Side-chain edits to a nanobody against a PilZ domain-containing protein

The site on this target, a PilZ domain-containing protein from Planctomycetota, posed a problem of mixed chemistry: a binder had to cover largely aliphatic strands while accommodating the polar and basic loops beside them. All structures and binding changes below were computed from modelled interfaces, and none was measured.

Target sequence: MKVKENDSDKRSNARLDLSLEISLPDQNGKTINISASGVYFEVITNDICAFAIGTTHPVKIAAITNTPGFEERKIRLNGNGCIVRSDIKEVTNRGNKLCIALKFKDVLGIVPNDI

Starting nanobody (VHH): QVQLVESGGGLVQAGGSLRLSCAASRSDFIILITGWYRQAPGKQRELVADIINKTYPNYADSVKGRFTIARDNAKNTAYLQMNSLKPEDTAVYYCNALLLGDPLDNLWGQGTQVTVSS

Backbone model:
Amino acid sequence: MKVKENDSDKRSNARLDLSLEISLPDQNGKTINISASGVYFEVITNDICAFAIGTTHPVKIAAITNTPGFEERKIRLNGNGCIVRSDIKEVTNRGNKLCIALKFKDVLGIVPNDI
Amino acid sequence: QVQLVESGGGLVQAGGSLRLSCAASRSDFIILITGWYRQAPGKQRELVADIINKTYPNYADSVKGRFTIARDNAKNTAYLQMNSLKPEDTAVYYCNALLLGDPLDNLWGQGTQVTVSS
């Protein structure tokens, strides 16, 4: 699952500009790509075992839309997912960078994200 | 690749009603937000109504109480019920959707003409 970054770099301003962040109970992560079935993201953590394959996590994914000429719309996707892939990509001075594939177990809740 | 197809436009007397439909051509994605926009000749495109999923509608002040947006997730179709139409509602109406798929995209339909005669 991947977001096609190359197309957004070459097009006119008609495309949606999404900023996607993922939250887990103890961690925030950066989404690499997302689809209807799952999300691929990275986190920095000292607790690799918390993200072991087969573990289930509640997830919140925030999106902000920037359609040119129109107001931002803030939404949140809520669901549960099972980790199906977890790779250590880098060891940094702040912890291990994991790249994680998580498969959604449920139909995602889709709500406004304005408190 | 997914396409949005509007239908239901036409010519109607002032005070009349029309129902617009916006159908997505595929179902292998999740529609996050569906919206209707309109553009009259010589004017900028403006938001008429949008809806997050099927539960959280939002309306422009000029159409509140007259227009209703709804969505049928099983058919990947959004509807705009337009009642008490006025000549000022004359415009091309465009469907817009934010899709969660591969890739993430914000898509526009090609538009459908609504003409309200006095």

Numbering is sequential along each chain rather than by an antibody scheme, and residues belong to the binder unless marked as the target's. Each mutant was made from, and compared with, the parent sequence, meaning the best design up to that point.

(1) L32->Y altered a CDR1 leucine that lay against target I75 and I110. The mutant was predicted to form its complex less readily, and the edit was dropped. Tyrosine reached the same isoleucines, so the contacts did not explain the loss, although a flat ring may fit between them less well.

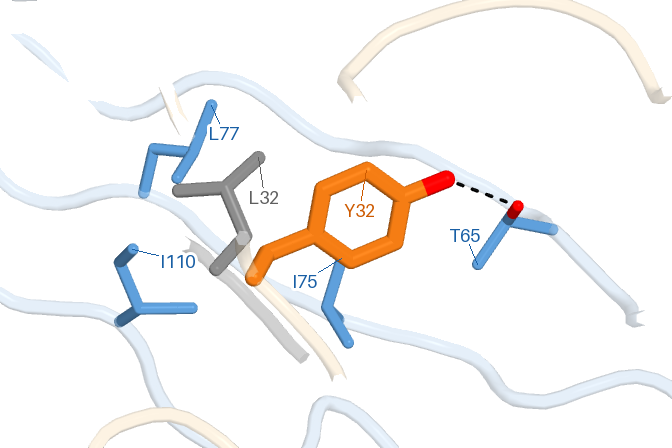
L32->Y near target I75 and I110, with the old side chain gray, the new one orange and target residues blue. Dashes in these pictures mark polar contacts in a single prediction; the description keeps to bonds found in a majority of the models.

(2) D50->E, N53->L and L100->Y were made together. In CDR2, D50 had formed a salt bridge with target R73 and N53 had touched target I110; in CDR3, L100 had rested on target I34 and S35. On this prediction, the edits made binding much weaker, and all were discarded. The mutant could not be placed reliably on the target, and no single edit could be blamed.

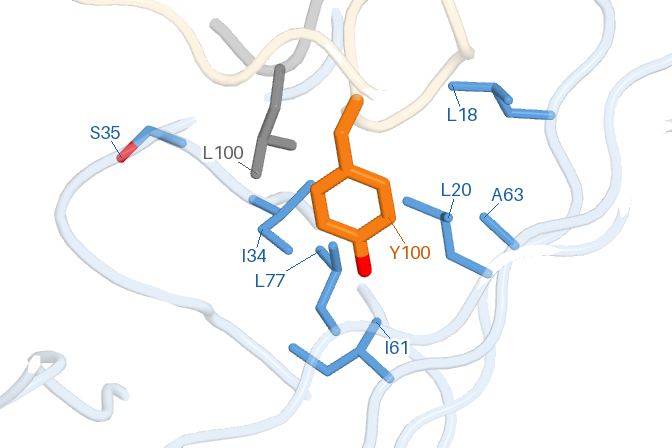
L100->Y near target I34 and S35, with the mutant laid onto the parent's pose.

(3) Consider I52->Y, at a CDR2 residue nestled among target I75, I110, V111 and P112. Predicted affinity was lowered, and isoleucine stayed. Tyrosine lost target I110 and the binder moved, with L100 leaving target S35 for L16 and L18. The ring was probably too large for this hydrophobic cluster.

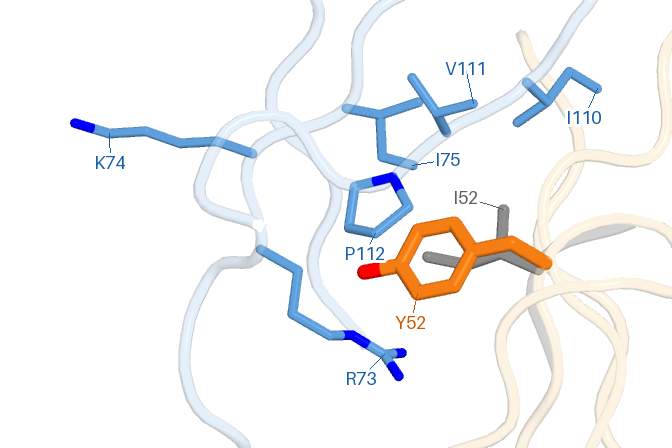
I52->Y near target I75, I110, V111 and P112.

(4) P103->L replaced a CDR3 proline that had no persistent contact with the target. The result was approximate parity in predicted affinity, and the parent sequence stood. Leucine reached target R15, but a nonpolar contact with this flexible, charged side chain apparently added little.

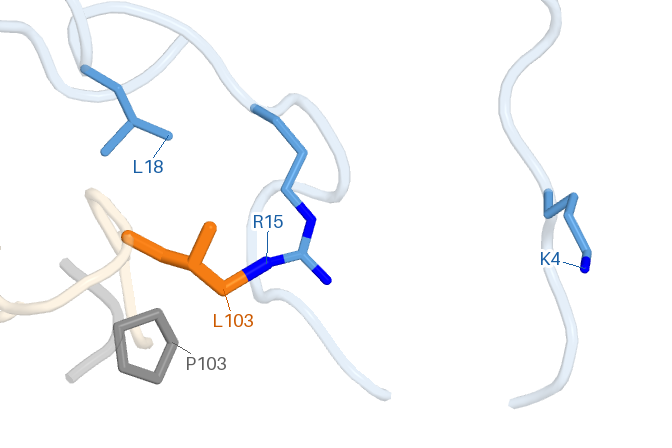
P103->L near target R15 and L18.

(5) N106->L changed a CDR3 asparagine lying against target L16. The modelled complex formed about as readily as before, and the edit was not kept. Leucine retained that contact, while L32 exchanged target I75 for L77. Extra hydrophobicity seemed to bring no net benefit here.

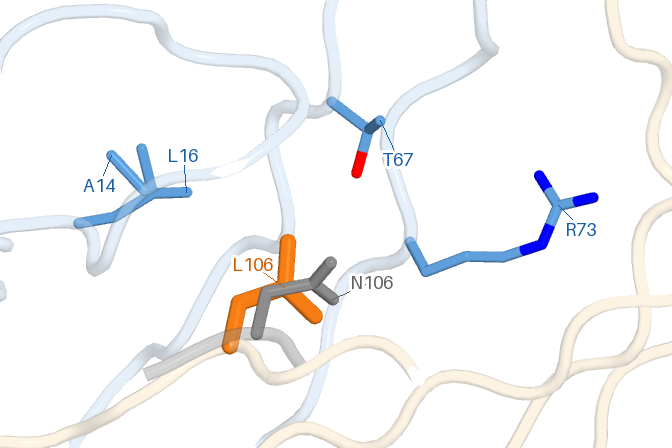
N106->L near target A14, L16 and T67.

(6) L100->W enlarged the CDR3 residue that sat on target I34 and S35. Binding was predicted to be much weaker, so leucine remained. Tryptophan held target I34, lost S35 and reached A36 and L77. The indole presumably could not settle against the strand as leucine had, despite its wider reach.

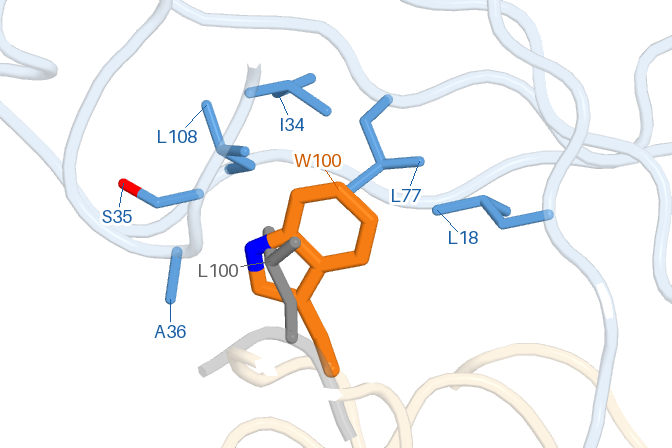
L100->W near target I34, S35, A36 and L77.

(7) L32->H put an imidazole in place of the leucine touching target I75 and I110. Relative to the parent sequence, computed affinity fell sharply, and the edit was rejected. No dependable binding pose emerged. Taken with mutant 1, this suggested that rings bearing polar groups suited this aliphatic patch poorly.

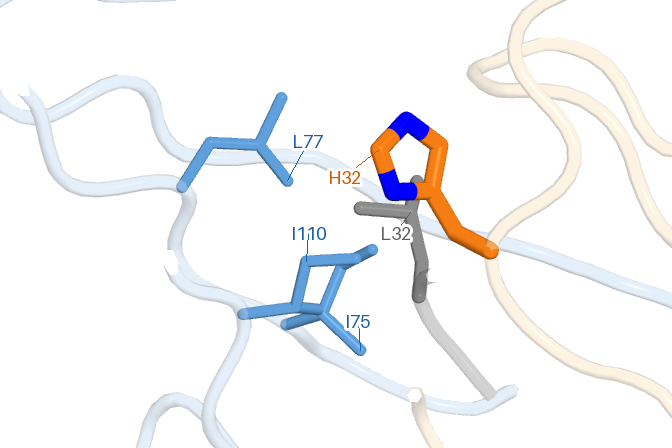
L32->H near target I75, L77 and I110.

(8) I33->T shortened a CDR1 side chain that met target R73 and I75. The mutant was level with the parent sequence in predicted affinity, or nearly so, and was set aside. Threonine only grazed target I75, and in a rearranged pose L32 lost target I110 and L100 lost target S35. New contacts may have compensated: L100 and D102 reached target L18, and N106 hydrogen-bonded to the backbone of target N66.

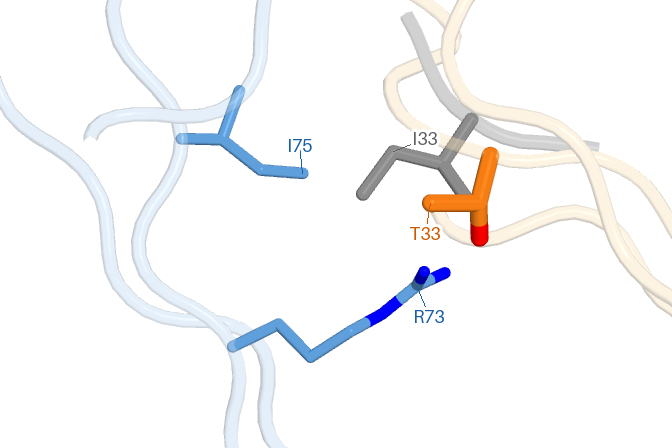
I33->T near target R73 and I75.

(9) N53->G removed the CDR2 side chain that leaned on target I110. The complex was expected to form more readily, and this mutant became the parent sequence. Glycine scarcely met target I110, while L32 gained target L77. Taking a polar amide away from a hydrophobic surface, or giving the loop more backbone freedom, may have helped the neighbors settle.

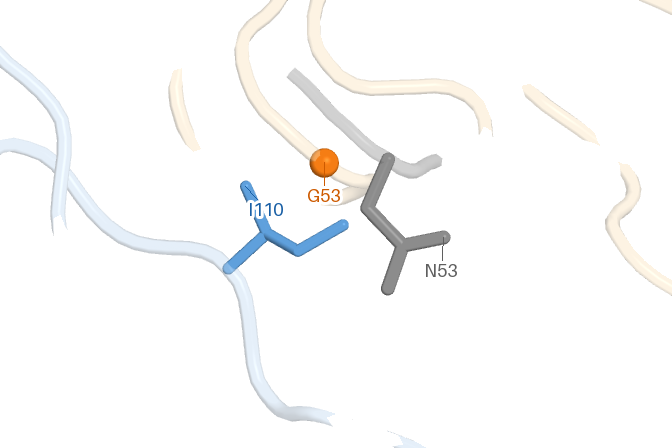
N53->G near target I110.

(10) Y56->N replaced the CDR2 ring covering target V111 and P112. In the model, this made binding far weaker, and tyrosine was retained. Asparagine found no lasting partner and the binder shifted, separating I52 from target I110 and framework Y37 from target T67, to which it had been hydrogen-bonded. A small amide probably could not replace the broad face that a ring offers to valine and proline.

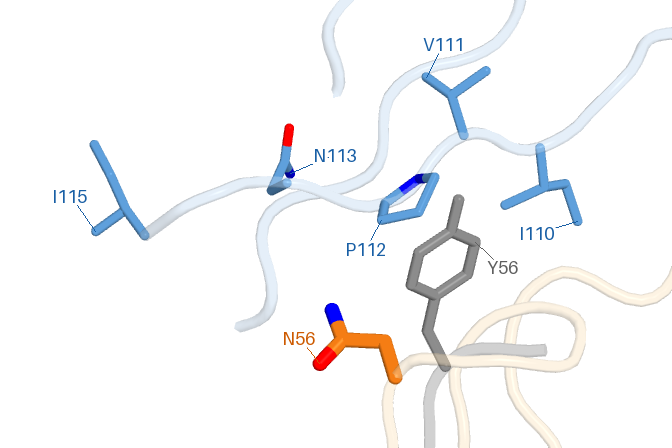
Y56->N near target I110, V111, P112 and I115.

(11) Consider D50->Y, at the CDR2 aspartate paired with target R73. Predicted affinity was reduced, and the edit went no further. Tyrosine lay against the arginine but could not form a salt bridge, the likely cost. The binder also repositioned: I30 gained target I34, S35 and L77, whereas L32 lost target L77 and Y37 lost target T67.

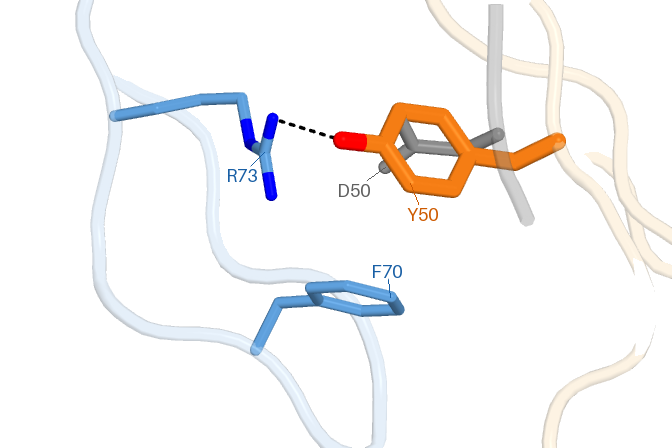
D50->Y near target F70 and R73.

(12) F29->V, T55->D and D105->E were combined. F29 in CDR1 had brushed target A36, D105 in CDR3 had brushed target L16, and T55 in CDR2 had no regular partner. The mutant showed a gain in predicted affinity, and all three edits entered the parent sequence. None of the new residues contacted the target consistently, but I30 gained target I34 and S35, and L100 gained target L16. The benefit was probably indirect and could not be assigned to any one edit.

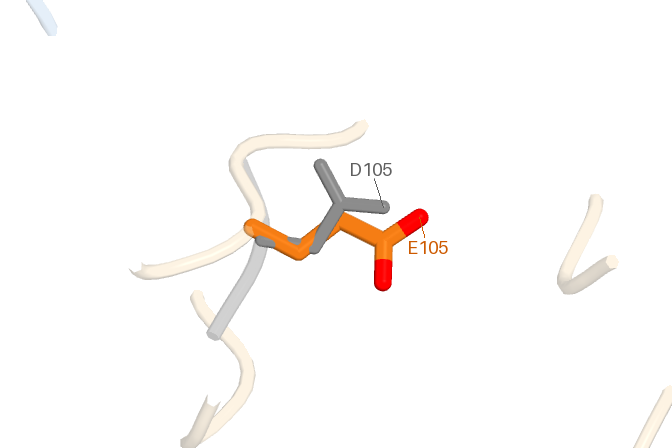
D105->E, with the old binder laid onto the new pose and no target residue close enough to be drawn.

(13) L98->Y changed a CDR3 leucine that by then lay against target T65. The modelled complex formed less readily, and leucine was kept. Tyrosine preserved the contact and hydrogen-bonded to target T67 and to the backbone of target N66 and T67, while R45 gained target F70. However, L100, D102 and L104 lost target L16, L18 and T65, respectively. The new bonds apparently did not repay the disturbance to the rest of CDR3.

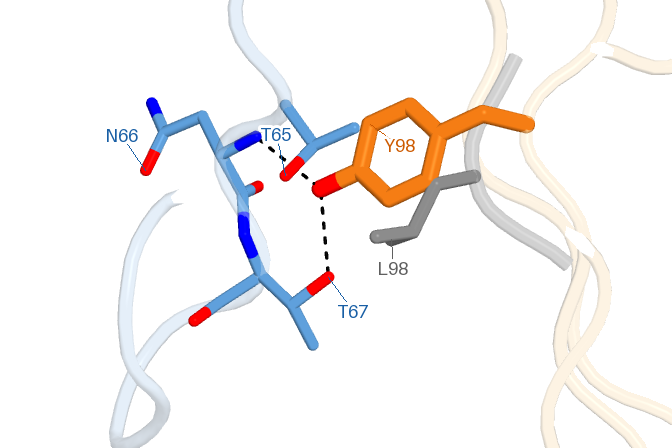
L98->Y near target T65, N66 and T67.

(14) D102->V replaced a CDR3 aspartate in contact with target L18. On this prediction, binding became much weaker, and the parent sequence was unchanged. Valine did not engage the target, and L104 lost target T65, although N106 gained target T67. The contacts hardly accounted for so large a loss; aspartate may have supported a loop shape that the β-branched valine disfavored.

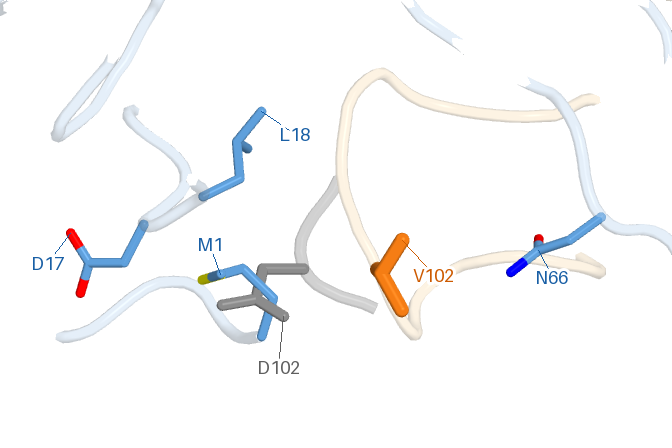
D102->V near target D17, L18 and N66.

(15) P103->S altered the CDR3 proline, which still lacked a stable partner on the target. Computed affinity was raised, and this mutant became the parent sequence. Serine lay against target R15 and hydrogen-bonded to it. In the adjusted pose, L32 exchanged target I110 for I75, I33 gained target T65, I30 left target I34 and S35, and R45 approached the like-charged target R11. Since leucine had reached the same arginine without predicted benefit, albeit in an earlier parent, the hydroxyl probably mattered more than simply removing proline.

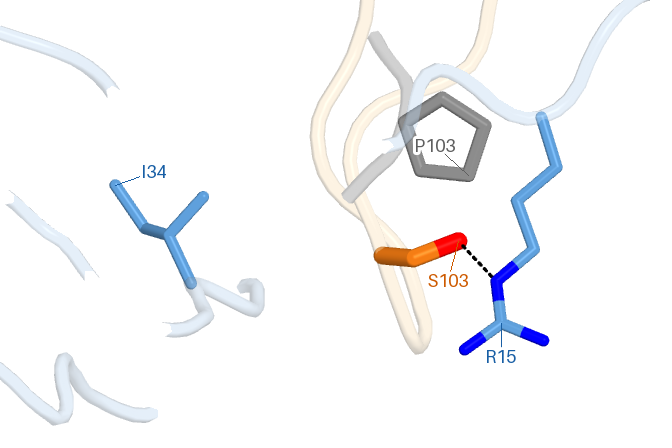
P103->S near target R15 and I34, with the old binder laid onto the new pose.

(16) L100->Y, this time alone, replaced the CDR3 leucine now spanning target I34, S35 and A36. The mutant suffered a large loss in predicted affinity and was discarded. Tyrosine touched target N33 and I34 instead, and the backbone hydrogen bond between G101 and target A36 disappeared. I33 and N58 also lost contacts, though I30 regained target I34 and S35. As with tryptophan, an aromatic side chain seemed too bulky to seat the loop properly.

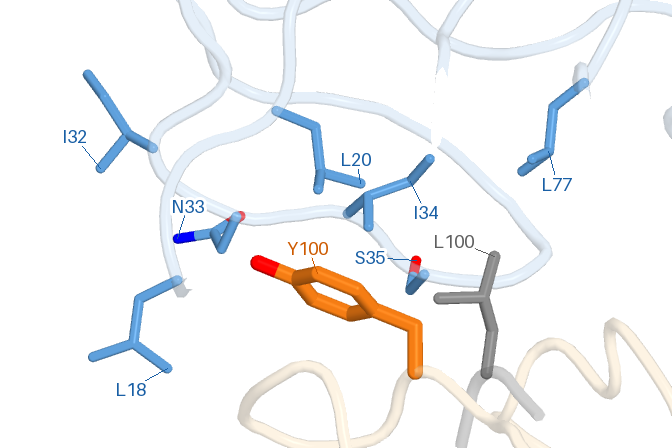
L100->Y near target N33, I34 and S35.

(17) L104->I changed a CDR3 leucine that touched target L16 and L20 and shared a backbone hydrogen bond with target L16. The complex was predicted to form less readily, so leucine stayed. Isoleucine kept contact with target L16 but exchanged L20 for I34 and lost the hydrogen bond. Elsewhere, L32 regained target I110, while R45 and N58 left target R11 and R73. Branching closer to the main chain may have hindered the backbone pairing.

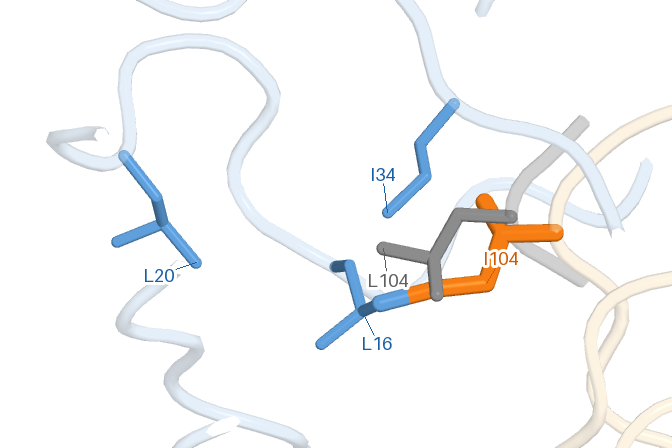
L104->I near target L16, L20 and I34.

(18) L32->Y was revisited in the current parent sequence, where this CDR1 leucine rested on target I75 and L77. Modelled binding was much weaker, and the edit was dropped. Tyrosine left target I75, touched target L77, L108 and I110, and hydrogen-bonded to the backbone of target L108. Its neighbors changed partners, with I33 giving up target T65 and I75 for I110, and I30 giving up target L108 for V107. The ring appeared to displace CDR1 at a cost that the hydrogen bond did not recover.

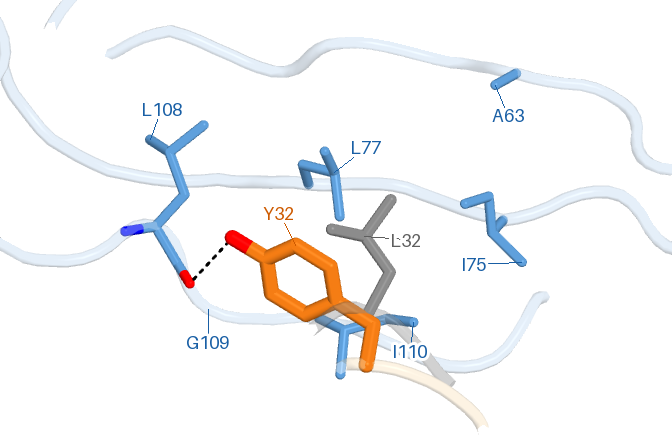
L32->Y near target I75, L77, L108 and I110.

The best design overall was mutant 15, carrying F29->V, N53->G, T55->D, P103->S and D105->E. Its interface was modelled with confidence, and its predicted binding was far better than that of the starting nanobody.

Final sequence: QVQLVESGGGLVQAGGSLRLSCAASRSDVIILITGWYRQAPGKQRELVADIIGKDYPNYADSVKGRFTIARDNAKNTAYLQMNSLKPEDTAVYYCNALLLGDSLENLWGQGTQVTVSS

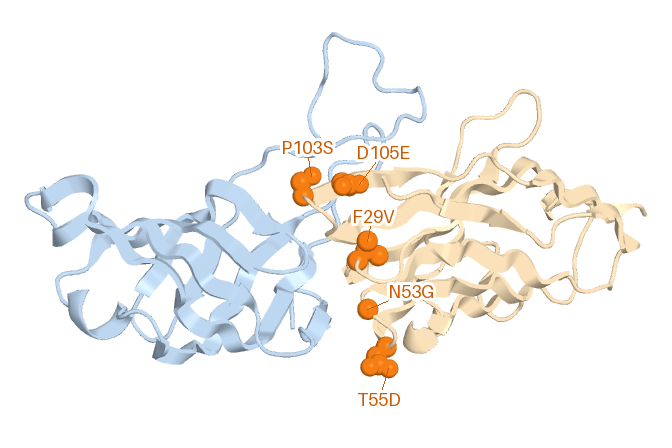
The final complex, with the target pale blue, the binder pale orange and the side chains that differ from the start shown as orange spheres.

For this target, the predictions favored aliphatic side chains against the strands: leucine at 32 for target I75 and L77, isoleucine at 52 for target I75 and I110 to P112, and leucine at 100 for target I34 to A36. They also favored an aromatic ring at 56 over target V111 and P112, aspartate at 50 opposite target R73, and glycine at 53. In CDR3 they preferred leucine at 98 and 104, aspartate at 102, and a small hydrogen-bonding residue at 103 beside target R15. This loop was also held through its main chain, with G101, L104 and N106 bonded to the backbone of target A36, L16 and A14, respectively. Positions 33 and 106 tolerated the substitutions tried.

The predictions argued against aromatic rings at 32, 50, 52, 98 and 100, a small polar residue at 56, and β-branched residues at 102 and 104. They gave no advantage to new hydrogen bonds that came at the expense of existing packing.